# Side-chain replacements in a minibinder against a DUF4440 domain protein

The target was a DUF4440 domain-containing protein from Alphaproteobacteria, possibly represented here by a single domain. The site considered comprised strands with adjoining loops and helical residues, and mixed methionines and aromatic side chains with polar and charged ones.

Target sequence: MTTKREILDLERKFWTTMAGGEHQQSAGLLTSKAAMTGPMGTHTFSPSEYIKMSEGSSFSIENWAMSEEDVFFPTPDSAVCIYRVKQSVKNGGKTEKMDTMDTSVWVRDGDGWKCALHTEMPNQTH

Starting 66-residue binder: MHREKALEVARKYGLVAVFIILLTSATFGGKLTDEELDEYAEFYVENYRRMTPEEIFEEFERRIRR

The two are predicted to dock like this:
């Protein structure tokens, strides 16, 4: 039986491995066809495409913090994870901060769960 | 993509925007230098509302790389 905590732990694992540069581990959490969506559109990709893109990236996440988390299960085999995330990325001694509302969709895959979709929306609550 | 450009895009459009730009360059063409990726990122943010990712890459390639 899968709980909210288990889905949140998977979401945090993705953030931890992404921020730590462990891109093989992050990709291992993805469905074979995954999607990401942001203000500039949506794009699908495979785990291998994720690794290639991540290895080409030159910025690093210094820290991140989730809040306002919730998880619900529309079906026994799907989970929707929603949260606010604040992150700091570092570039040459300068820190840039971001504050977004994020959603992930996780689907059951054998004995585990894989992330099929991640969306990011700039936080517009004033 | 140079780190400065990536952070500029991330600050303005979010981290996912940087990933989408990198993914589209890799999916459709795959061999841009960091300087070319900076230029592609600028072209992408100017055109994403009017063009699909594939159209953006193909038009960028046509204009810049000949």
């Amino acid at each position: 039986m899968t709980t909210k905590r288990e889905i949140l732990d998977l979401e945090r694992k993705f953030w931890t491995t992404m921020a730590g540069g462990e891109h093989q581990q992050s990709a291992g959490l993805l469905t074979s066809k995954a999607a990401m969506t942001g203000p500039m559109g949506t794009h699908t990709f495979s785990p291998s495409e994720y690794i290639k893109m991540s290895e080409g990236s030159s910025f690093s996440i210094e820290n991140w913090a989730m809040s306002e988390e919730d998880v619900f299960f529309p079906t026994p085999d799907s989970a929707v994870c929603i949260y606010r995330v604040k992150q700091s990325v570092k570039n040459g001694g300068k820190t840039e901060k971001m504050d977004t509302m994020d959603t992930s969709v996780w689907v059951r895959d054998g004995d585990g769960w894989k992330c099929a979709l991640h969306t990011e929306m700039p936080n517009q609550t004033h | 993509m140079h780190r400065e450009k990536a952070l500029e895009v991330a600050r303005k459009y979010g981290l996912v925007a940087v990933f989408i730009i990198l993914l589209t360059s890799a999916t459709f063409g795959g061999k841009l230098t960091d300087e070319e990726l900076d230029e592609y990122a600028e072209f992408y943010v100017e055109n994403y509302r009017r063009m699909t990712p594939e159209e953006i890459f193909e038009e960028f390639e046509r204009r810049i790389r000949r």

All structures were computed, and every statement about binding rests on a calculated assessment of the interface, with nothing measured. Each mutant was built from, and compared with, the best design up to that point, termed the template.

## 1. L7R/A26L

The L7R/A26L mutant ranked better than the starting design, which could not be placed reliably on the target. Binder Arg7, in helix 1, lay against target Phe59, Asn91, Lys94 and Glu96 and hydrogen-bonded to Asn91, including its backbone. Binder Leu26, in helix 2, met target Met53. Arginine's polar tip and leucine's greater nonpolar reach could each have helped. This mutant became the template.

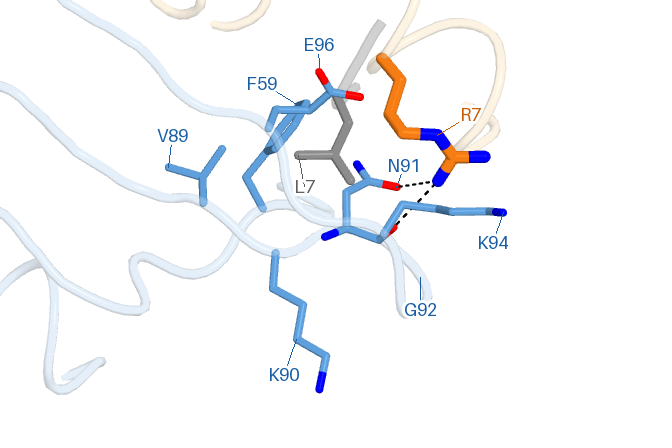
L7R near target Phe59, Asn91, Lys94 and Glu96, with the old side chain gray, the new one orange and target residues blue. Each close-up shows one of several predicted models, with close polar atoms joined by dashes; the discussion ignores those that don't recur across predictions.

## 2. I20L/Y48E

With I20L/Y48E, computed binding went down sharply. In the template, binder Ile20 of helix 2 rested on target Thr37, and the loop residue Tyr48 on target Met40. The mutant had no dependable docking. Altered branching at position 20 or a carboxylate beside methionine may have been responsible.

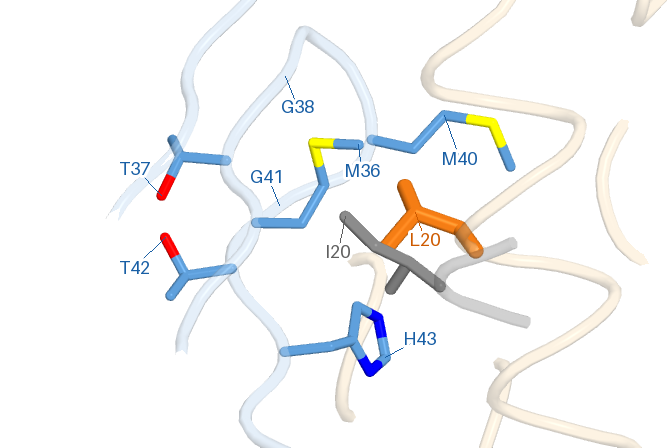
I20L with target Met36, Thr37 and Thr42.

## 3. I20E/V45F

I20E/V45F scored far below the template, and its placement was uncertain. Glutamate introduced a charge where binder Ile20 had met target Thr37, probably a costly group to bury. Phenylalanine may also have crowded the contact between binder Val45, in helix 3, and target Met40.

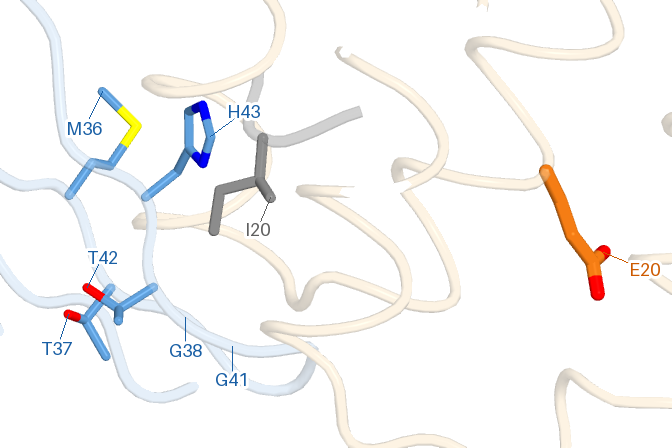
I20E, overlaid on the earlier design's pose, with target Met36, Thr37 and Thr42.

## 4. A17L/Y48R

The calculation strongly disfavored A17L/Y48R. Binder Ala17, in helix 2, and Tyr48 had both touched target Met40, and no reliable arrangement remained. Leucine may have needed more room than alanine, while arginine brought charge to a nonpolar contact.

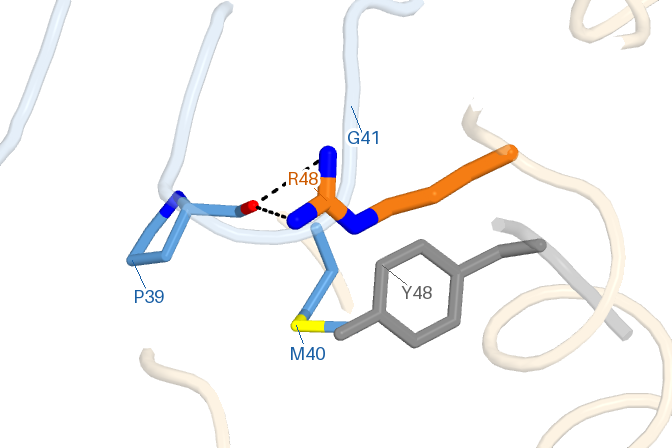
Y48R with target Pro39, Met40 and Gly41.

## 5. F19E/L26G

F19E/L26G made the modelled interaction much weaker, leaving the binder's position unresolved. In helix 2, binder Phe19 had covered target Met36 and Met53, and Leu26 had also met Met53. Glutamate's charge probably suited the methionines poorly, and glycine both removed a side chain and may have loosened the helix.

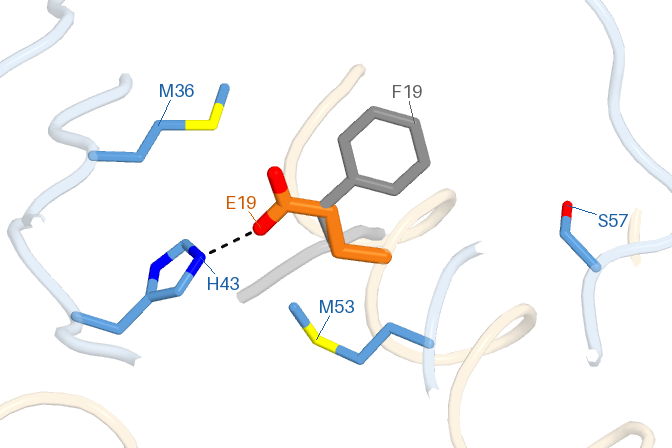
F19E with target Met36 and Met53.

## 6. L23D/Y44F

The L23D/Y44F mutant ranked worse and gave no trustworthy complex. Binder Leu23, in helix 2, had sat among target His43, Phe45, Glu49 and Met53, where aspartate would offer less nonpolar surface and might repel Glu49. Binder Tyr44, which met target Met40 from helix 3, lost its hydroxyl at the same time.

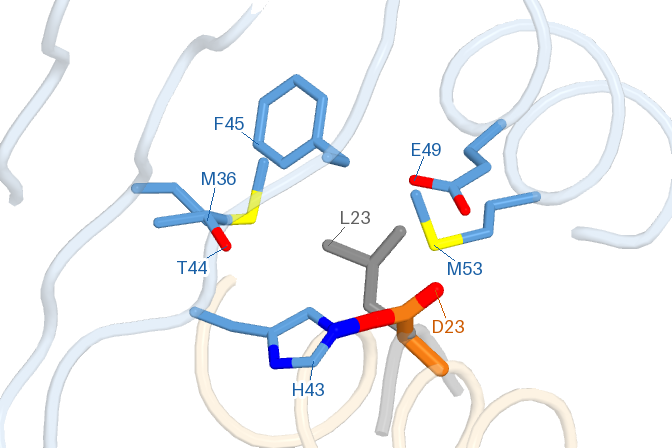
L23D with target His43, Phe45, Glu49 and Met53.

## 7. R7H/A17R

Computed binding fell steeply for R7H/A17R, and the docking became unreliable. Histidine was probably too short to reproduce the reach of binder Arg7 across target Phe59, Asn91, Lys94 and Glu96. Replacing binder Ala17 also put a long, charged side chain beside target Met40.

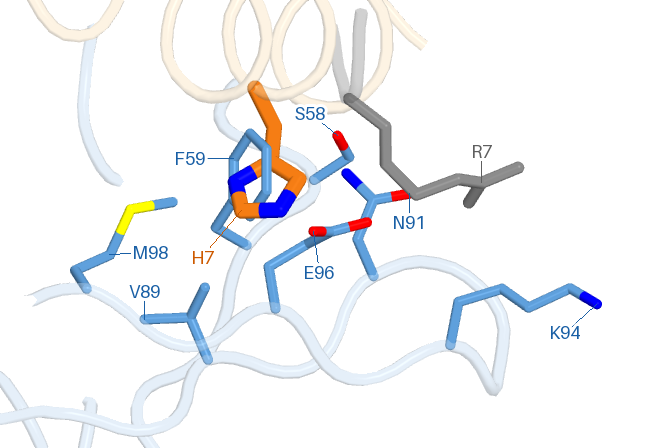
R7H, superposed on the earlier design's pose, with target Phe59, Asn91, Lys94 and Glu96.

## 8. T24Y/L26K/Y48R

T24Y/L26K/Y48R was heavily disfavored, with no convincing binding mode. Tyrosine added bulk where binder Thr24, in helix 2, had touched target His43. The other replacements put positive charges at the binder's contacts with target Met53 and Met40. Crowding and mismatched polarity were both plausible causes.

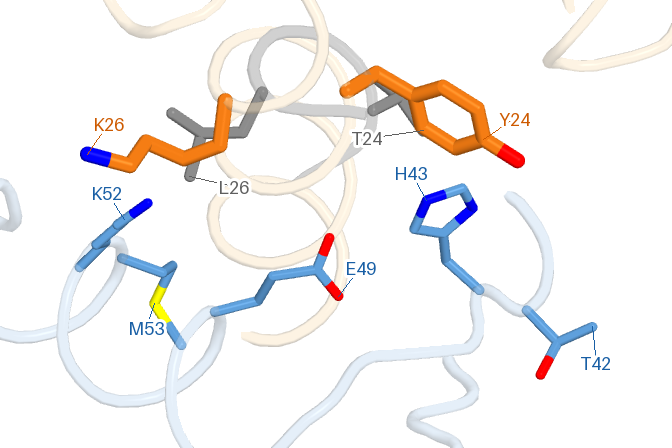
L26K and T24Y, overlaid on the earlier design's pose, with target His43, Lys52 and Met53.

## 9. A17F/I21F/T27L

For A17F/I21F/T27L, the modelled interaction became far weaker. Along helix 2, binder Ala17 had contacted target Met40, Ile21 had only grazed it, and Thr27 had hydrogen-bonded to target His43. The mutant could not be positioned with confidence. The added rings may have overfilled the space near Met40, and leucine could not retain threonine's hydrogen bond.

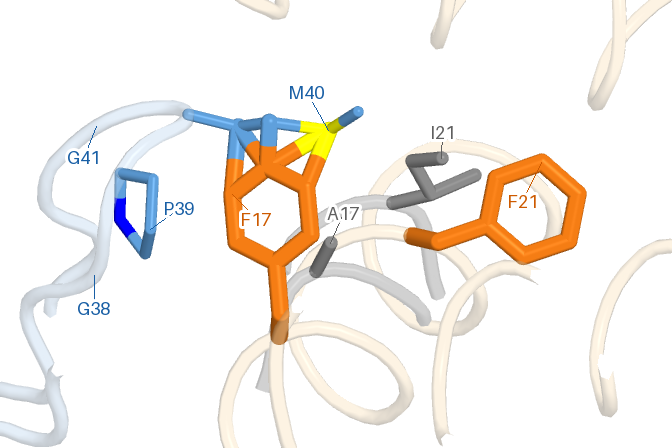
A17F and I21F with target Pro39, Met40 and Gly41.

## 10. R7Y/I21W

R7Y/I21W ranked much worse and lacked a credible placement. Tyrosine's rigid ring may have been unable to match the hydrogen bonds from binder Arg7 to target Asn91. Tryptophan greatly enlarged binder position 21, which had been at the very edge of target Met40.

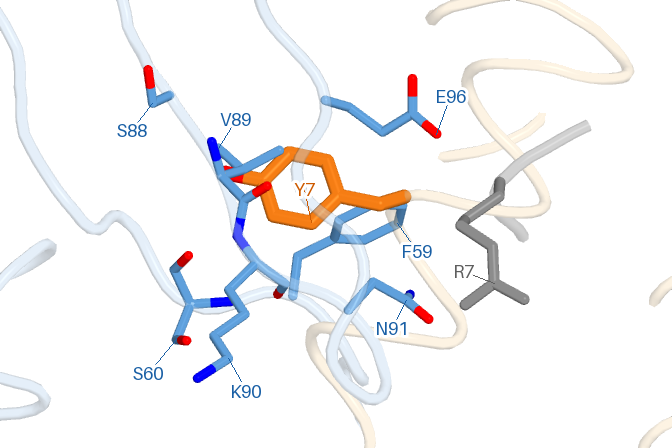
R7Y, superposed on the earlier design's pose, with target Phe59, Asn91 and Glu96.

## 11. Y13W/I20V/I21V

The Y13W/I20V/I21V mutant scored well below the template, with an uncertain docking. Binder Tyr13, in helix 1, had lain against target Met40, and Ile20 against target Thr37. Although all the replacements were conservative, a larger ring and shortened aliphatic side chains may have spoiled a close fit.

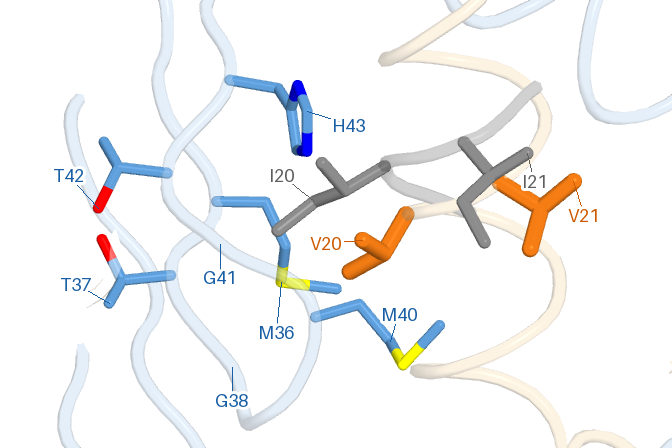
I20V and I21V with target Met36, Thr37 and Met40.

## 12. A10K/V18E/L22A

A10K/V18E/L22A lowered computed binding greatly, and no dependable complex emerged. Binder Ala10 in helix 1 and Val18 in helix 2 had both contacted target Phe59, while Leu22 had met target Met53 and Ser57. Flanking the aromatic ring with charges and trimming the leucine probably eroded this nonpolar patch.

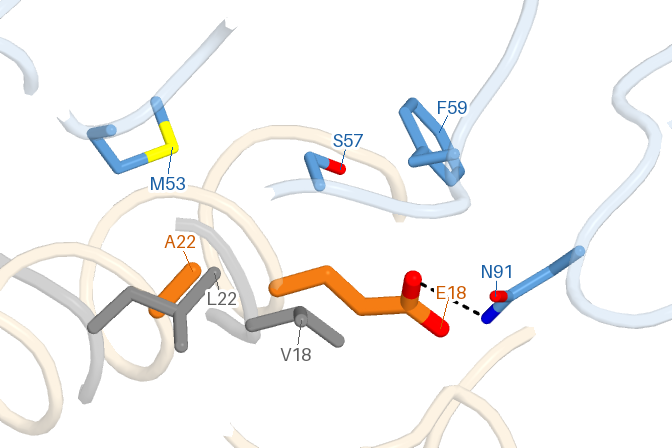
V18E and L22A with target Met53, Ser57 and Phe59.

## 13. A6L/F60W

A6L/F60W scored far above the template. Binder Leu6, in helix 1, kept alanine's contact with target Phe59 and probably covered the ring more fully. Position 60, in helix 4, made no persistent target contact before or after, although an indirect effect remained possible.

Elsewhere, binder Arg3 gained a hydrogen bond to target Ser58, Ala10 reached target Met98, and Arg11 reached target Glu96. Binder Arg3 no longer lay against target Asn91 and Gly92, and Arg7 lost its bond to the Asn91 backbone. Both replacements were carried into the new template.

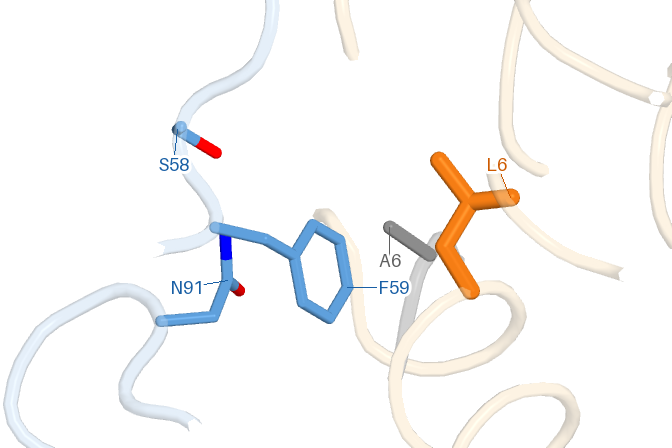
A6L with target Ser58, Phe59 and Asn91.

## 14. R3N/Y48S

R3N/Y48S left computed binding essentially unchanged. Binder Asn3, in the N-terminal loop, kept the hydrogen bond to target Ser58 and added one to Asn91, whereas Ser48 only brushed target Met40. Binder Ala17 gained contact with Met40, and Leu22 lost target Ser57. Gains and losses may have cancelled, or the ring at position 48 mattered little. The template was retained.

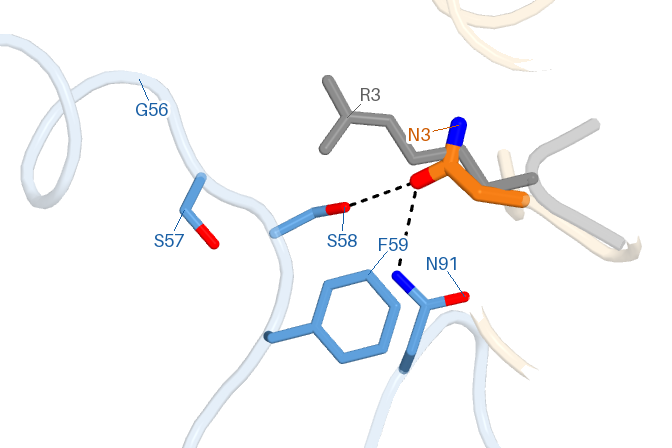
R3N with target Ser58, Phe59 and Asn91.

## 15. L6I/Y13M/L23V

With L6I/Y13M/L23V, the modelled interaction weakened drastically and the pose became doubtful. Binder Leu6 had met target Phe59, Tyr13 had met Pro39 and Met40, and Leu23 had met His43, Phe45 and Met53. All the new side chains were hydrophobic, which suggested that shape mattered too. The β-branched isoleucine and valine also suit helices less well than leucine.

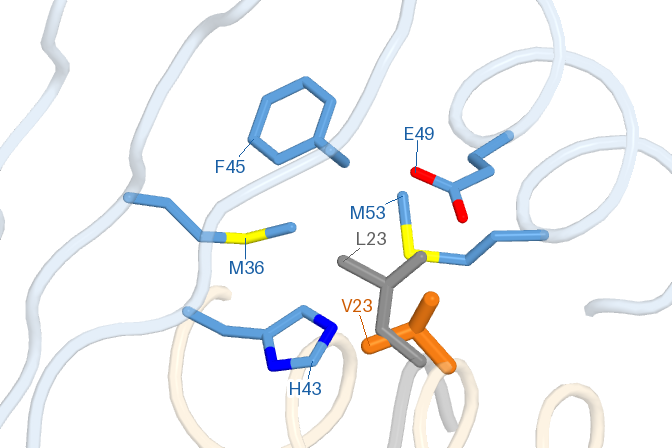
L23V with target His43, Phe45 and Met53.

## 16. R3Q/F19Q/T27L

The calculation favored R3Q/F19Q/T27L over the template. Binder Gln3 hydrogen-bonded to target Asn91 instead of Ser58. Binder Gln19 preserved the contacts with target Met36 and Met53, suggesting that a neutral amide was acceptable there. Binder Leu27 exchanged threonine's hydrogen bond to target His43 for packing against Glu49, so this replacement alone was unlikely to explain mutant 9.

Binder Val16 gained contact with target Thr37, and Leu23 with Met36. Contacts from binder Leu15 to target Phe59 and from Ile20 to His43 disappeared, as did a hydrogen bond from Tyr44 to the Met40 backbone. No single replacement could be credited, and the whole set entered the template.

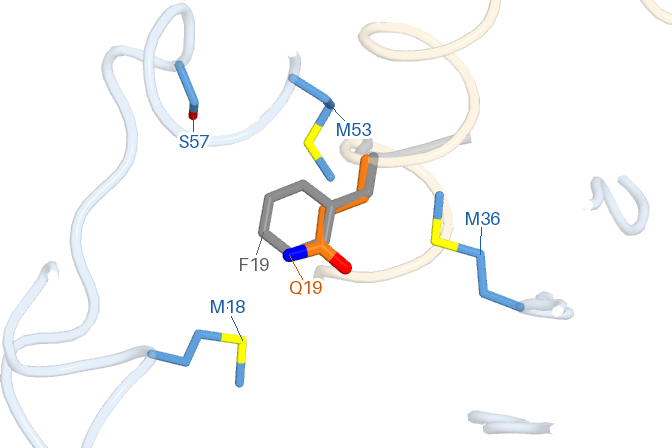
F19Q with target Met18, Met36 and Met53.

## 17. F28V/Y44F

F28V/Y44F ranked far worse, with no reliable docking. Binder Phe28, in helix 2, had only skimmed target His43, and Tyr44 had rested on Met40 through a ring that phenylalanine shares. These contacts did not explain so large a drop.

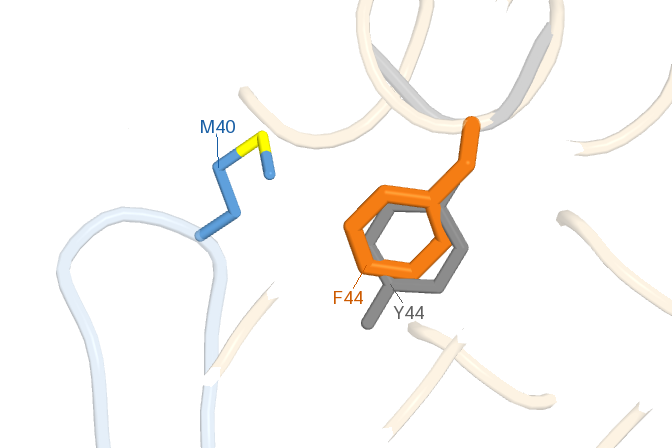
Y44F, overlaid on the earlier design's pose, with target Met40.

## 18. L6F/V16F/I20F

Computed binding dropped markedly with L6F/V16F/I20F, and the binder's placement became uncertain. Binder Leu6 had met target Phe59, and Ile20 had met Met36, Thr37 and Thr42. Binder Val16 had lain against target Met36, Thr37 and Glu120, with its backbone hydrogen-bonded to Glu120. The phenylalanines may have been too bulky for helices seated this close to the target.

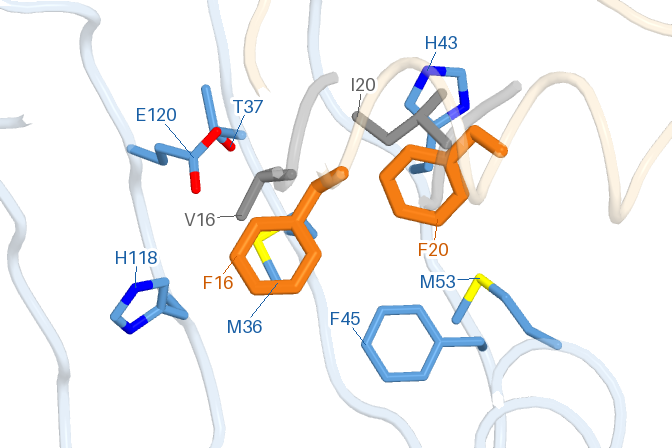
I20F and V16F with target Met36, Thr37 and Glu120.

## Final design and features favored by the predictions

Mutant 16 was the best overall. It carried R3Q/A6L/L7R/F19Q/A26L/T27L/F60W, ranked far above the starting design and had a confidently predicted interface.

Final binder: MHQEKLREVARKYGLVAVQIILLTSLLFGGKLTDEELDEYAEFYVENYRRMTPEEIFEEWERRIRR

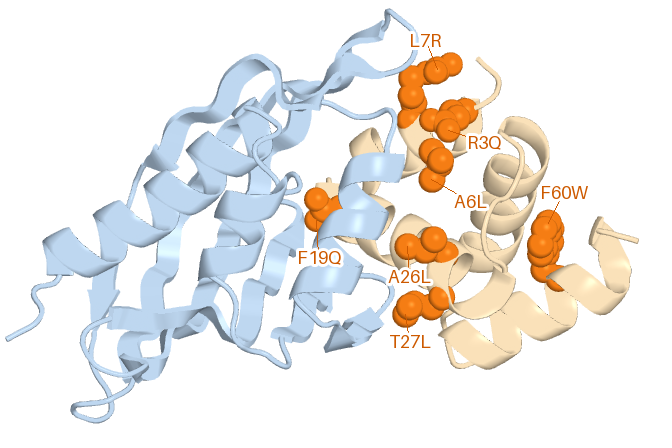
The final complex, with the target pale blue, the binder pale orange and side chains differing from the start as orange spheres.

The predictions favored a largely aliphatic face on binder helix 2. Val16 and Ile20 fitted against target Met36 and Thr37, while Leu22, Leu23 and Leu26 surrounded Met53, and Leu27 reached Glu49. Neutral Gln19 was accommodated between the methionines. The backbone at binder Leu15 and Val16 hydrogen-bonded to target Glu120.

Around target Phe59, the preferred binder combined nonpolar Leu6 and Val18 with a long Arg7 that hydrogen-bonded to Asn91, despite the nearby positive charge of target Lys94. Binder Gln3 also bonded to Asn91, and Arg11 formed a salt bridge with target Glu96. Binder Tyr13, Tyr44, Val45 and Tyr48 enclosed target Met40, with position 48 tolerating serine in one mutant.

The calculations disfavored mutants that placed charges against the target's methionines or Phe59, enlarged binder positions 16 or 17, or replaced Arg7, Ile20, Leu23 or Tyr44, even conservatively. Because every mutant combined replacements, these preferences remained inferences about individual positions.